Editing a minibinder against a universal stress protein

The target was a universal stress protein from Micrococcaceae, possibly a single domain of it: MLGLIPGLGRGGTARGVGVQGVKPVVVGVDGSVASVEALRQARVLAGLMGCPVQALMAWQRPETTWEYLPPAGFSFEEDARTRLADAVAQALGDEMASGVEQVVREGSAARVLREASRGARMLVVGNRGHGGLAGLLLGSVSSAVAAHAACSVLVVHRPAA

The starting design was a minibinder of 68 residues: MTEEELLEKGRELVKAFIEAQGDIDSFEIEKEEVIPFKPVQPGFRASVRRKDDPNPYKIEFFLKPPEN

Predicted complex (target, then binder):
Amino acid sequence: MLGLIPGLGRGGTARGVGVQGVKPVVVGVDGSVASVEALRQARVLAGLMGCPVQALMAWQRPETTWEYLPPAGFSFEEDARTRLADAVAQALGDEMASGVEQVVREGSAARVLREASRGARMLVVGNRGHGGLAGLLLGSVSSAVAAHAACSVLVVHRPAA
Amino acid sequence: MTEEELLEKGRELVKAFIEAQGDIDSFEIEKEEVIPFKPVQPGFRASVRRKDDPNPYKIEFFLKPPEN
């Protein structure tokens, strides 16, 4: 017998449906294969829980010296929005992506996700970050988030290819 | 939260995860364990595999303590 009963919850949970009463399942997305899979899993779990999905990407300006300036018109924030949109489309397809709130936040991944957990029903993260980028640098993010999150955390290990 | 309660909650979440995959009968749980309480959150770890796939999913749930 399923833990979710079809049709149940319409009358009992409708009160929280007001403007701000429904906490999302928040997914930490960095564009890695693991984060794309985490987003797929989060989408299905949120459906079972009756919650919306928020895809969240952290971005930071590199700590640079006078040696390099970004090209004119470049925005780290807009770059993050583009990468997040691409990851959501890759995970869910264009049609389903429109139903997912996409949020970018400046800050370290661990801090951004911990702050987001205060307003989340559940936080979903991959086990590691970018496959070819700083994966080890972000490898402890899931552990740090799990240790300090204000909500339950699901860590999804990327399946072998 | 007691260890027994953590195991029960963990198993409920693993079943929900398998159900989310759409074909619960094609999956089996290979290993379950309580992640020891550290200075932060207790947790539950499981290895879940499709019967025809040698590569398991490793999933970890870290449960929020009940609110006061």

The site on the target centred on a strand, V153 to H157, and the loop after it, R158 to A161. Nearby lay M122, a helix bearing E37, Q41, V44, L45, L48 and M49, and a stretch running from L137 through A146 and A147 to S152. All structures and binding effects here were computed, and however believable, none was measured. Every edit was in the binder, and each mutant was compared with the parent, the best design up to that point.

1. The first mutant was A16→L/N55→I/K58→F/E60→K. The starting design had no reliable placement on the target, so the old residues had no known partners. The result was a predicted gain, and this mutant became the parent. F58 and K60, in the binder's third strand, formed backbone hydrogen bonds with target H157 and V155, pairing strand with strand. F58 also lay against target H157 and P159, I55 against R158, P159 and A161, and helix residue L16 against L45 and L48. The added hydrophobic surface probably helped seat the binder, though no single edit could be credited.

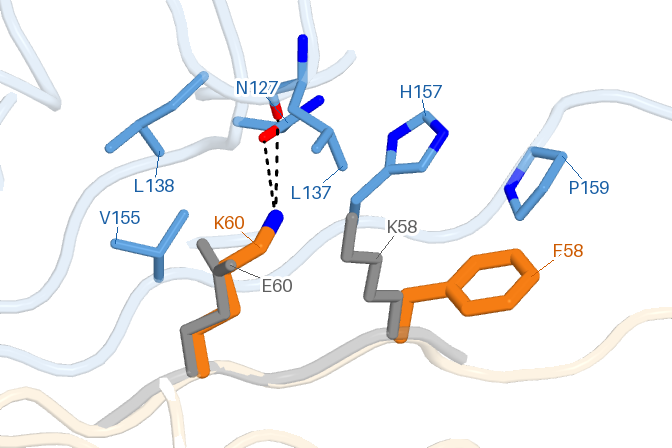
K58→F/E60→K near target V155, H157 and P159, with old side chains in gray, new ones in orange and target residues in blue. The close-ups each come from a single predicted structure, whose polar contacts are dashed; only those that persist from model to model count as bonds in the text.

2. Y57→W/I59→L changed the same strand. Y57 had rested on target R158 and hydrogen-bonded to it, while I59 only grazed L154 and V155. Predicted affinity was higher, and both edits were kept. W57 stayed against R158 without the hydrogen bond, and L59 settled onto target L154 and V156. In the binder's helix, L13 and F17 gained contacts with the target helix as L16 and A20 lost theirs. Leucine, branching farther from the backbone than isoleucine, may have fitted this hydrophobic surface better.

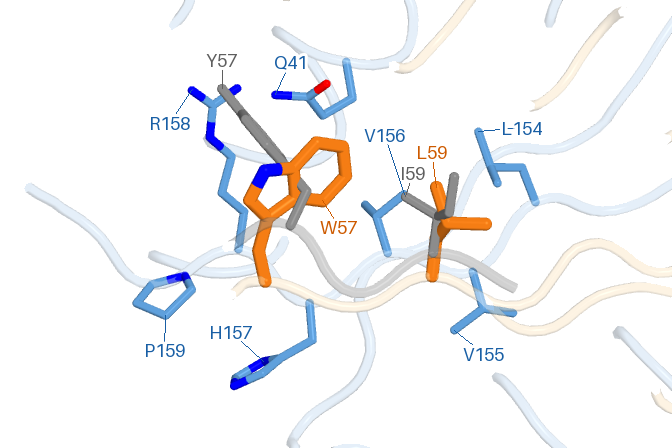
Y57→W/I59→L beside target L154, V156 and R158.

3. Next came Q41→I/F58→L/F61→W/L63→Q. The binder's own Q41, in a loop, had hydrogen-bonded to the backbone of target A147. F58 had met target H157, F61 had covered M122 and L154, and L63 had brushed S152. The edits brought a large predicted loss and were dropped. The binder could no longer be placed reliably, so there were no new contacts to show which change mattered.

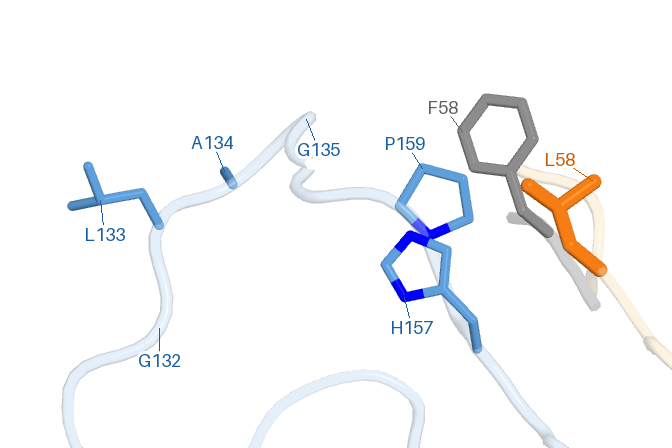
F58→L with target H157, P159 and the stretch from G132 to G135.

4. In F17→Q/L63→F, helix residue F17 had been nestled among target Q41, V44, L45, L48 and L154, whereas loop residue L63 scarcely reached S152. This pair was expected to hurt, and the parent stayed. Q17 hydrogen-bonded to target Q41 and still touched V44 and L45, but no longer L48 or L154. F63 remained marginal, and the whole binder shifted. The new hydrogen bonding probably did not repay the loss of a ring among hydrophobic neighbours.

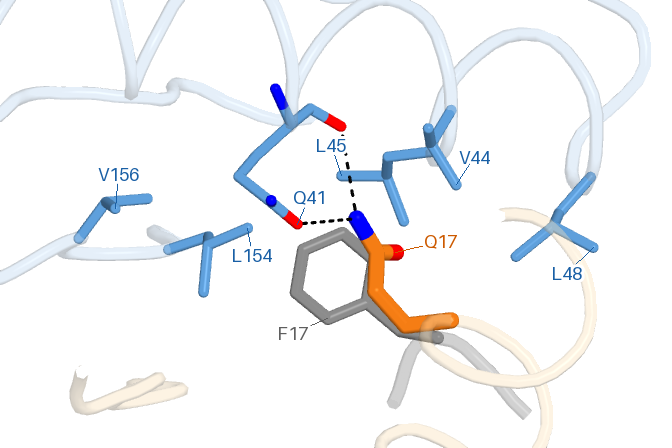
F17→Q among target Q41, V44, L45, L48 and L154.

5. Q21→M/R50→F replaced a helix residue that hydrogen-bonded to target Q41 and a second-strand arginine that sat against the like-charged target R158. Predicted affinity was essentially unchanged, so neither edit was adopted. M21 leaned on target Q41, F50 had no lasting partner, and binder I55 picked up contact with R158. Relief of charge repulsion may have offset the lost hydrogen bond, or neither may have mattered much.

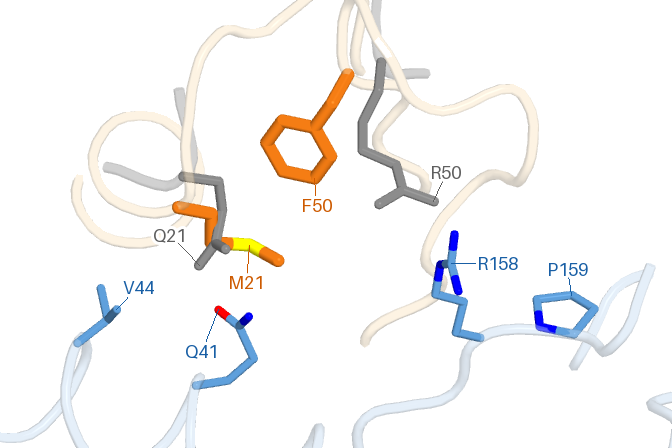
Q21→M/R50→F near target Q41, V44 and R158.

6. F17→I/L59→R altered the helix ring that lay between target L154 and the target helix, and the strand leucine that covered L154 and V156. Predicted affinity fell sharply, and the mutant was discarded. No dependable arrangement of the complex emerged. A charged arginine on a hydrophobic strand surface was a plausible cause, although the smaller side chain at 17 could have contributed.

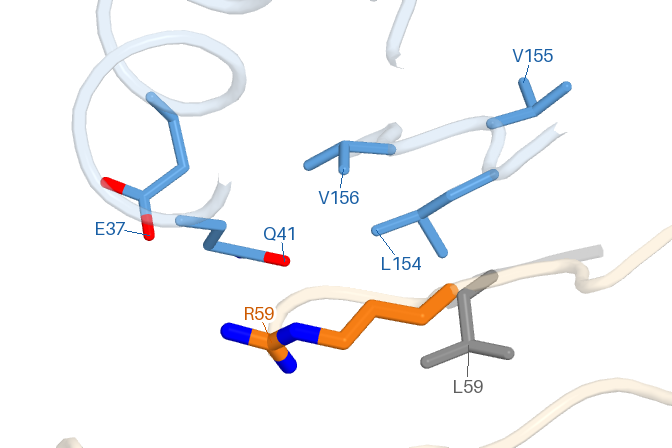
L59→R beside target L154, V155 and V156.

7. L63→P/K64→R lay in the loop after the third strand. L63 had hardly touched target S152, while K64 had hydrogen-bonded to the backbone of A149 and engaged C151 and S152. A large predicted gain made this the new parent. R64 hydrogen-bonded to the backbone of target A150 and lay along A150 and C151, while P63 stayed peripheral. Binder L16 now reached target L45, L48 and M49, as L13 and F17 gave up some helix contacts. Proline may have stiffened the loop and arginine suited the exposed backbone, but the contacts did not explain the size of the gain.

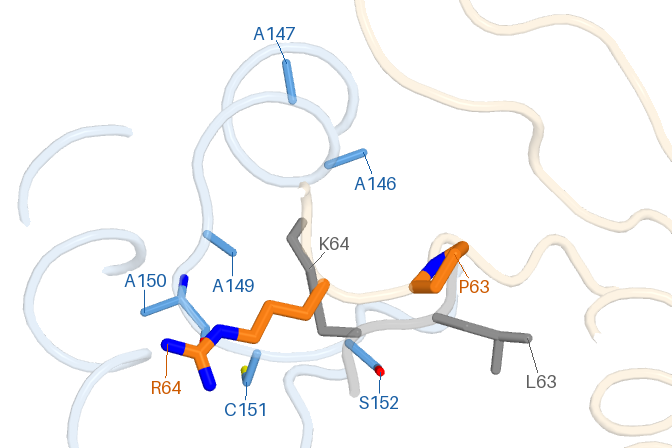
L63→P/K64→R near target A149, A150, C151 and S152.

8. Before A20→E/W57→Y, helix residue A20 touched target V44, and W57 spanned target Q41 and R158. The mutant gave a predicted loss and was set aside. E20 gained a hydrogen bond to target Q41 but came close to the negatively charged E37. Y57 touched target E37 and R158, and binder L16 and F17 lost some hold on the target helix. Charge repulsion was a likely cost, perhaps compounded by the smaller ring at 57.

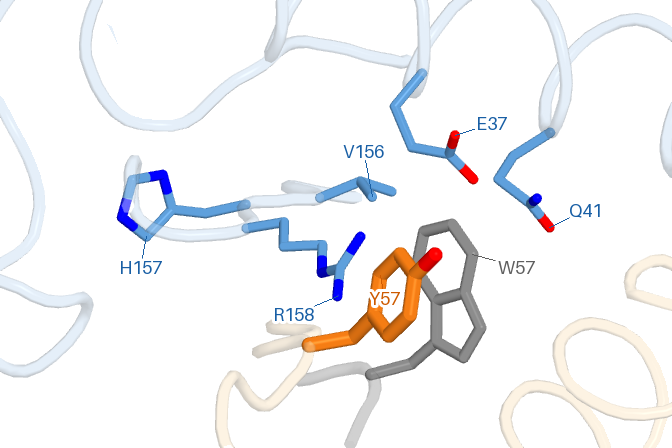
W57→Y among target E37, Q41 and R158.

9. L16→Q/Q21→S/D53→N/F58→L touched both ends of the interface. L16 had contacted target L45, L48 and M49, Q21 had hydrogen-bonded to Q41, loop residue D53 had formed a salt bridge with R158, and F58 had lain on H157 and P159. Predicted affinity was much lower, and nothing was carried forward. Q16 lost target M49, S21 lost its partner, and neutral N53 only skimmed R158. L58 kept the contacts of F58, so the damage more likely came from the lost polar interactions and the amide placed among target leucines.

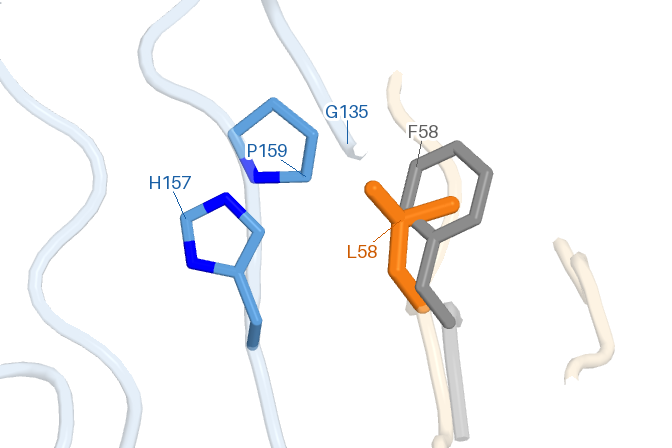
F58→L next to target H157 and P159.

10. F61→Y/F62→Q changed neighbouring rings in the third strand. F61 had touched target S152, while F62 had lain among L138, A146 and V155, its backbone bonded to V153. These edits were expected to hurt badly and were rejected. Y61 added a hydrogen bond to target S152 and contact with L154. Q62 kept the backbone bond and A146 but lost L138 and V155, and binder L16 and F37 also shed contacts. Taking the ring out of that hydrophobic pocket was the likelier cause.

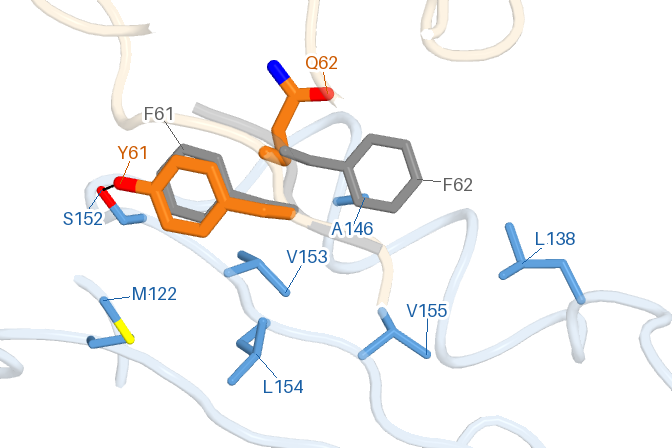
F61→Y/F62→Q with target L138, A146, S152, L154 and V155.

11. In the binder's helix, E19→K/A20→G replaced residues that touched target L48 and V44, respectively. The pair was expected to help and passed into the parent. K19 remained against L48, G20 made only glancing contact with V44 and L48, and binder F17 lost target L45. These contacts offered no clear explanation, though the charge reversal or the extra room between the helices might have played a part.

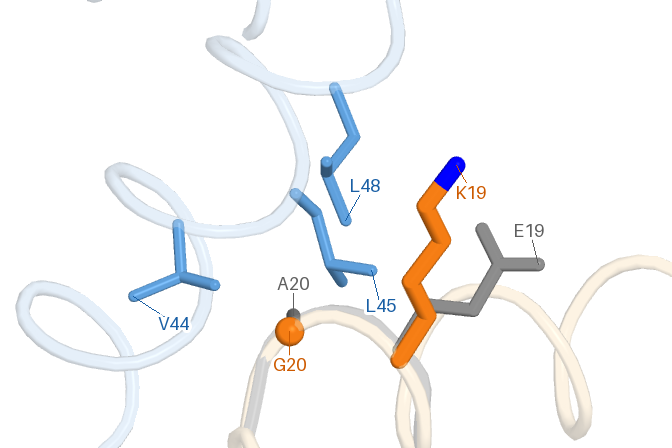
E19→K/A20→G facing target V44, L45 and L48.

12. K15→R/F58→P combined a helix position that had no regular target partner with the strand position that bonded to the backbone of target H157 and covered H157 and P159. The predicted loss was large, and the parent stood. R15 found no partner either. P58 touched only target P159, and binder I55 slipped off R158. Proline has no backbone NH and fits poorly in paired strands, which probably accounted for the missing hydrogen bond and much of the loss.

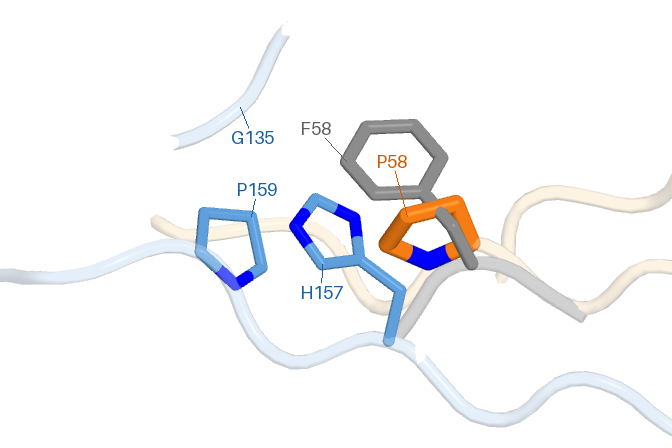
F58→P beside target H157 and P159.

13. With L13→W/F58→N, the residues replaced were helix L13, on target L154, and again F58, on H157 and P159. Predicted affinity was lower, so the edits went no further. W13 met target M49 and M122 instead of L154. N58 preserved the backbone bond to H157 but lost the side-chain contacts. This suggested that strand pairing was only part of the job at 58, although the bulky tryptophan may have shared the blame.

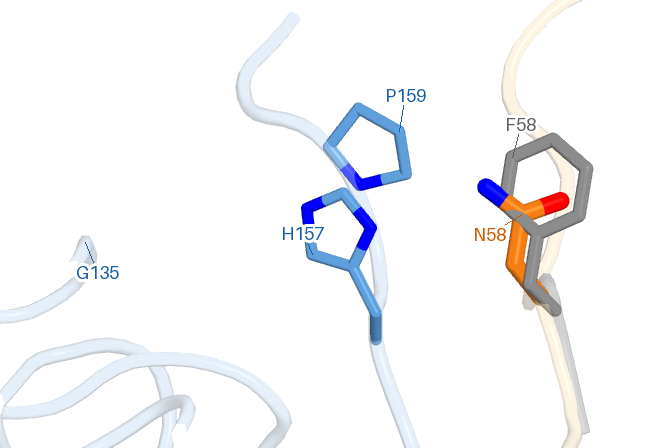
F58→N beside target H157 and P159.

14. L13→I/Q21→N made conservative changes in the helix, where L13 touched target L154 and Q21 hydrogen-bonded to target Q41. There was a predicted gain, and the mutant took over as parent. I13 and N21 kept the same partners, while binder L16 lost target L45 and M49. A subtly better fit was possible, but the contacts did not reveal why.

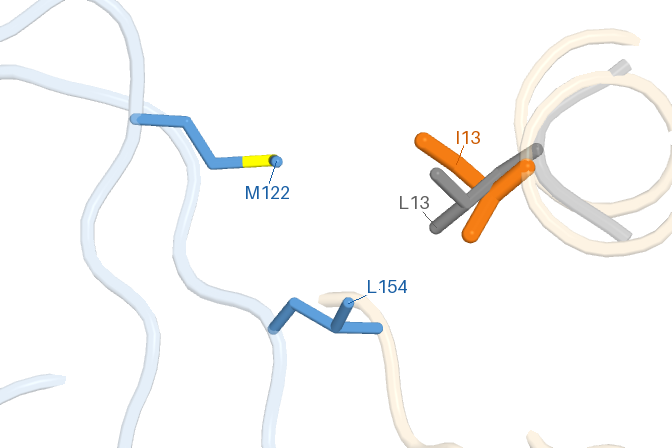
L13→I near target M122 and L154.

15. I29→V/E67→Q involved the binder's first strand and its tail, where neither old residue had consistently touched the target. Predicted affinity held about level, and the parent was retained. V29 and Q67 also stayed clear of the target, which probably explained why these mild changes made little difference.

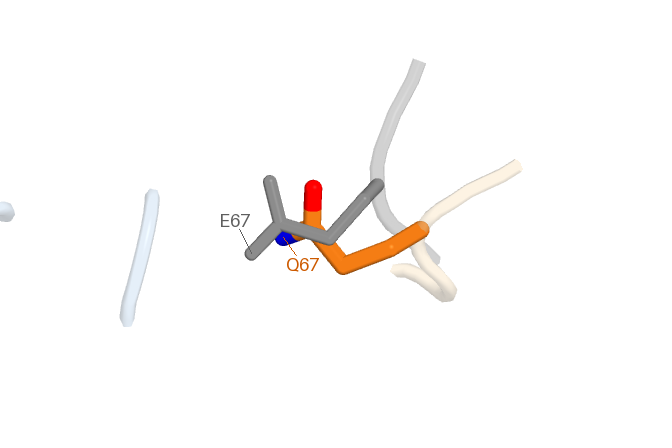
E67→Q, with no target residue close enough to be drawn.

16. I35→L/Q41→M changed a first-strand residue and the binder's loop glutamine, neither of which had a stable target contact in this parent. The outcome was a predicted loss, and both edits were left behind. L35 remained uninvolved. M41 reached target A146 and A147, but binder F37 lost those same residues, and R64 lost its hydrogen bond to A150. Despite added strand contacts from binder F61 and F62, methionine appeared to have displaced a more useful ring.

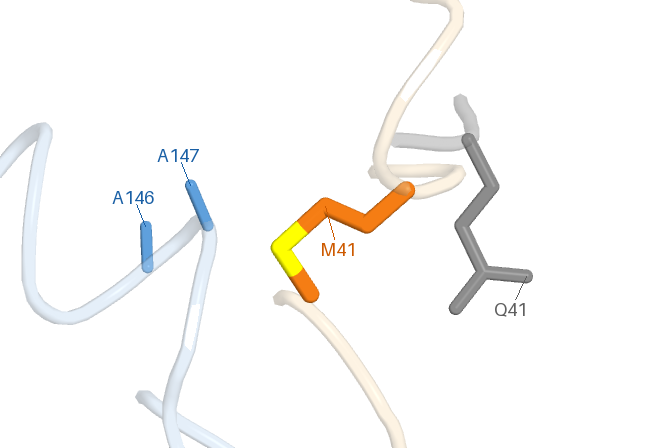
Q41→M against target A146 and A147.

17. I13→L/L16→A/D53→Y/P65→L replaced I13 on target L154, L16 on L48, D53 in its salt bridge with R158, and loop residue P65 on H148 and A149. Predicted affinity dropped steeply, and the mutant was not kept. L13 still met L154, but A16 hardly reached the target helix and L65 lost touch altogether. Y53 rested on R158 without a charge to pair with it, and binder I55 let go of that arginine. Several weakened anchors probably added up.

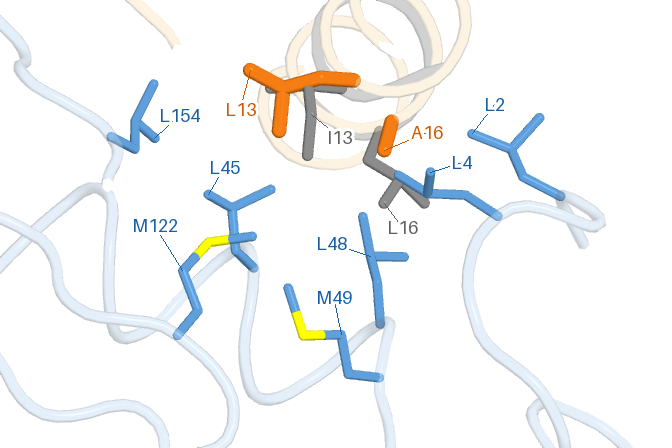
I13→L/L16→A near target L45, L48, M49 and L154.

18. F58→V/F61→W/F62→A/P65→F ran along the third strand and the following loop. F58 had covered target H157 and P159, F61 had touched S152, F62 had occupied the pocket of L138, A146 and V155, and P65 had met H148 and A149. The set was expected to hurt greatly and was declined. V58 lost target P159, and A62 kept only its backbone bond to V153. W61 added target L154, and F65 moved to A147 with a backbone bond to A149. Those additions apparently could not make up for the lost contacts, particularly the emptied pocket.

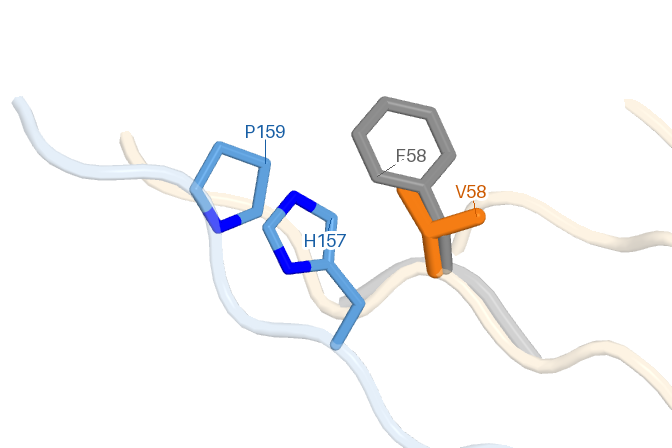
F58→V beside target H157 and P159.

The best design overall was mutant 14, which carried the edits of mutants 1, 2, 7, 11 and 14. It had a confidently modelled interface and a large predicted gain over the start: MTEEELLEKGREIVKLFIKGNGDIDSFEIEKEEVIPFKPVQPGFRASVRRKDDPIPWFLKFFPRPPEN

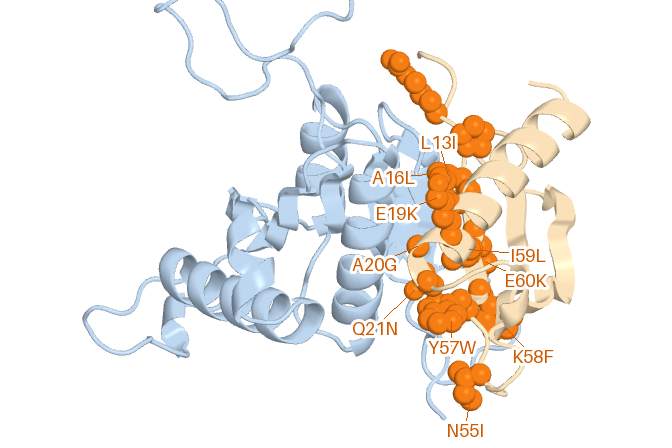
The final complex, with the target in pale blue, the binder in pale orange and side chains that differ from the start as orange spheres.

Taken together, the predictions favored a binder strand whose backbone at 58, 60 and 62 paired with target H157, V155 and V153, dressed with hydrophobic side chains. These were phenylalanine at 58 over target H157 and P159, leucine at 59 on V156, and phenylalanine at 62 among L138, A146 and V155. Around target R158 they favored an acidic D53, flanked by I55 and W57. At the other end, they favored P63, R64 and P65 along target H148 to C151, with binder F37 on A146 and A147. In the binder's helix, they favored hydrophobic I13, L16 and F17, lysine at 19, a tiny residue at 20, and an amide at 21 for target Q41.

The predictions argued against proline within the paired strand, polar or charged residues at 16, 17, 59 or 62, shrinking the rings at 58 and 62, an acid near target E37, giving up the salt bridge to R158, and crowding binder F37. Because the edits always came in groups, these single-position preferences remained inferences.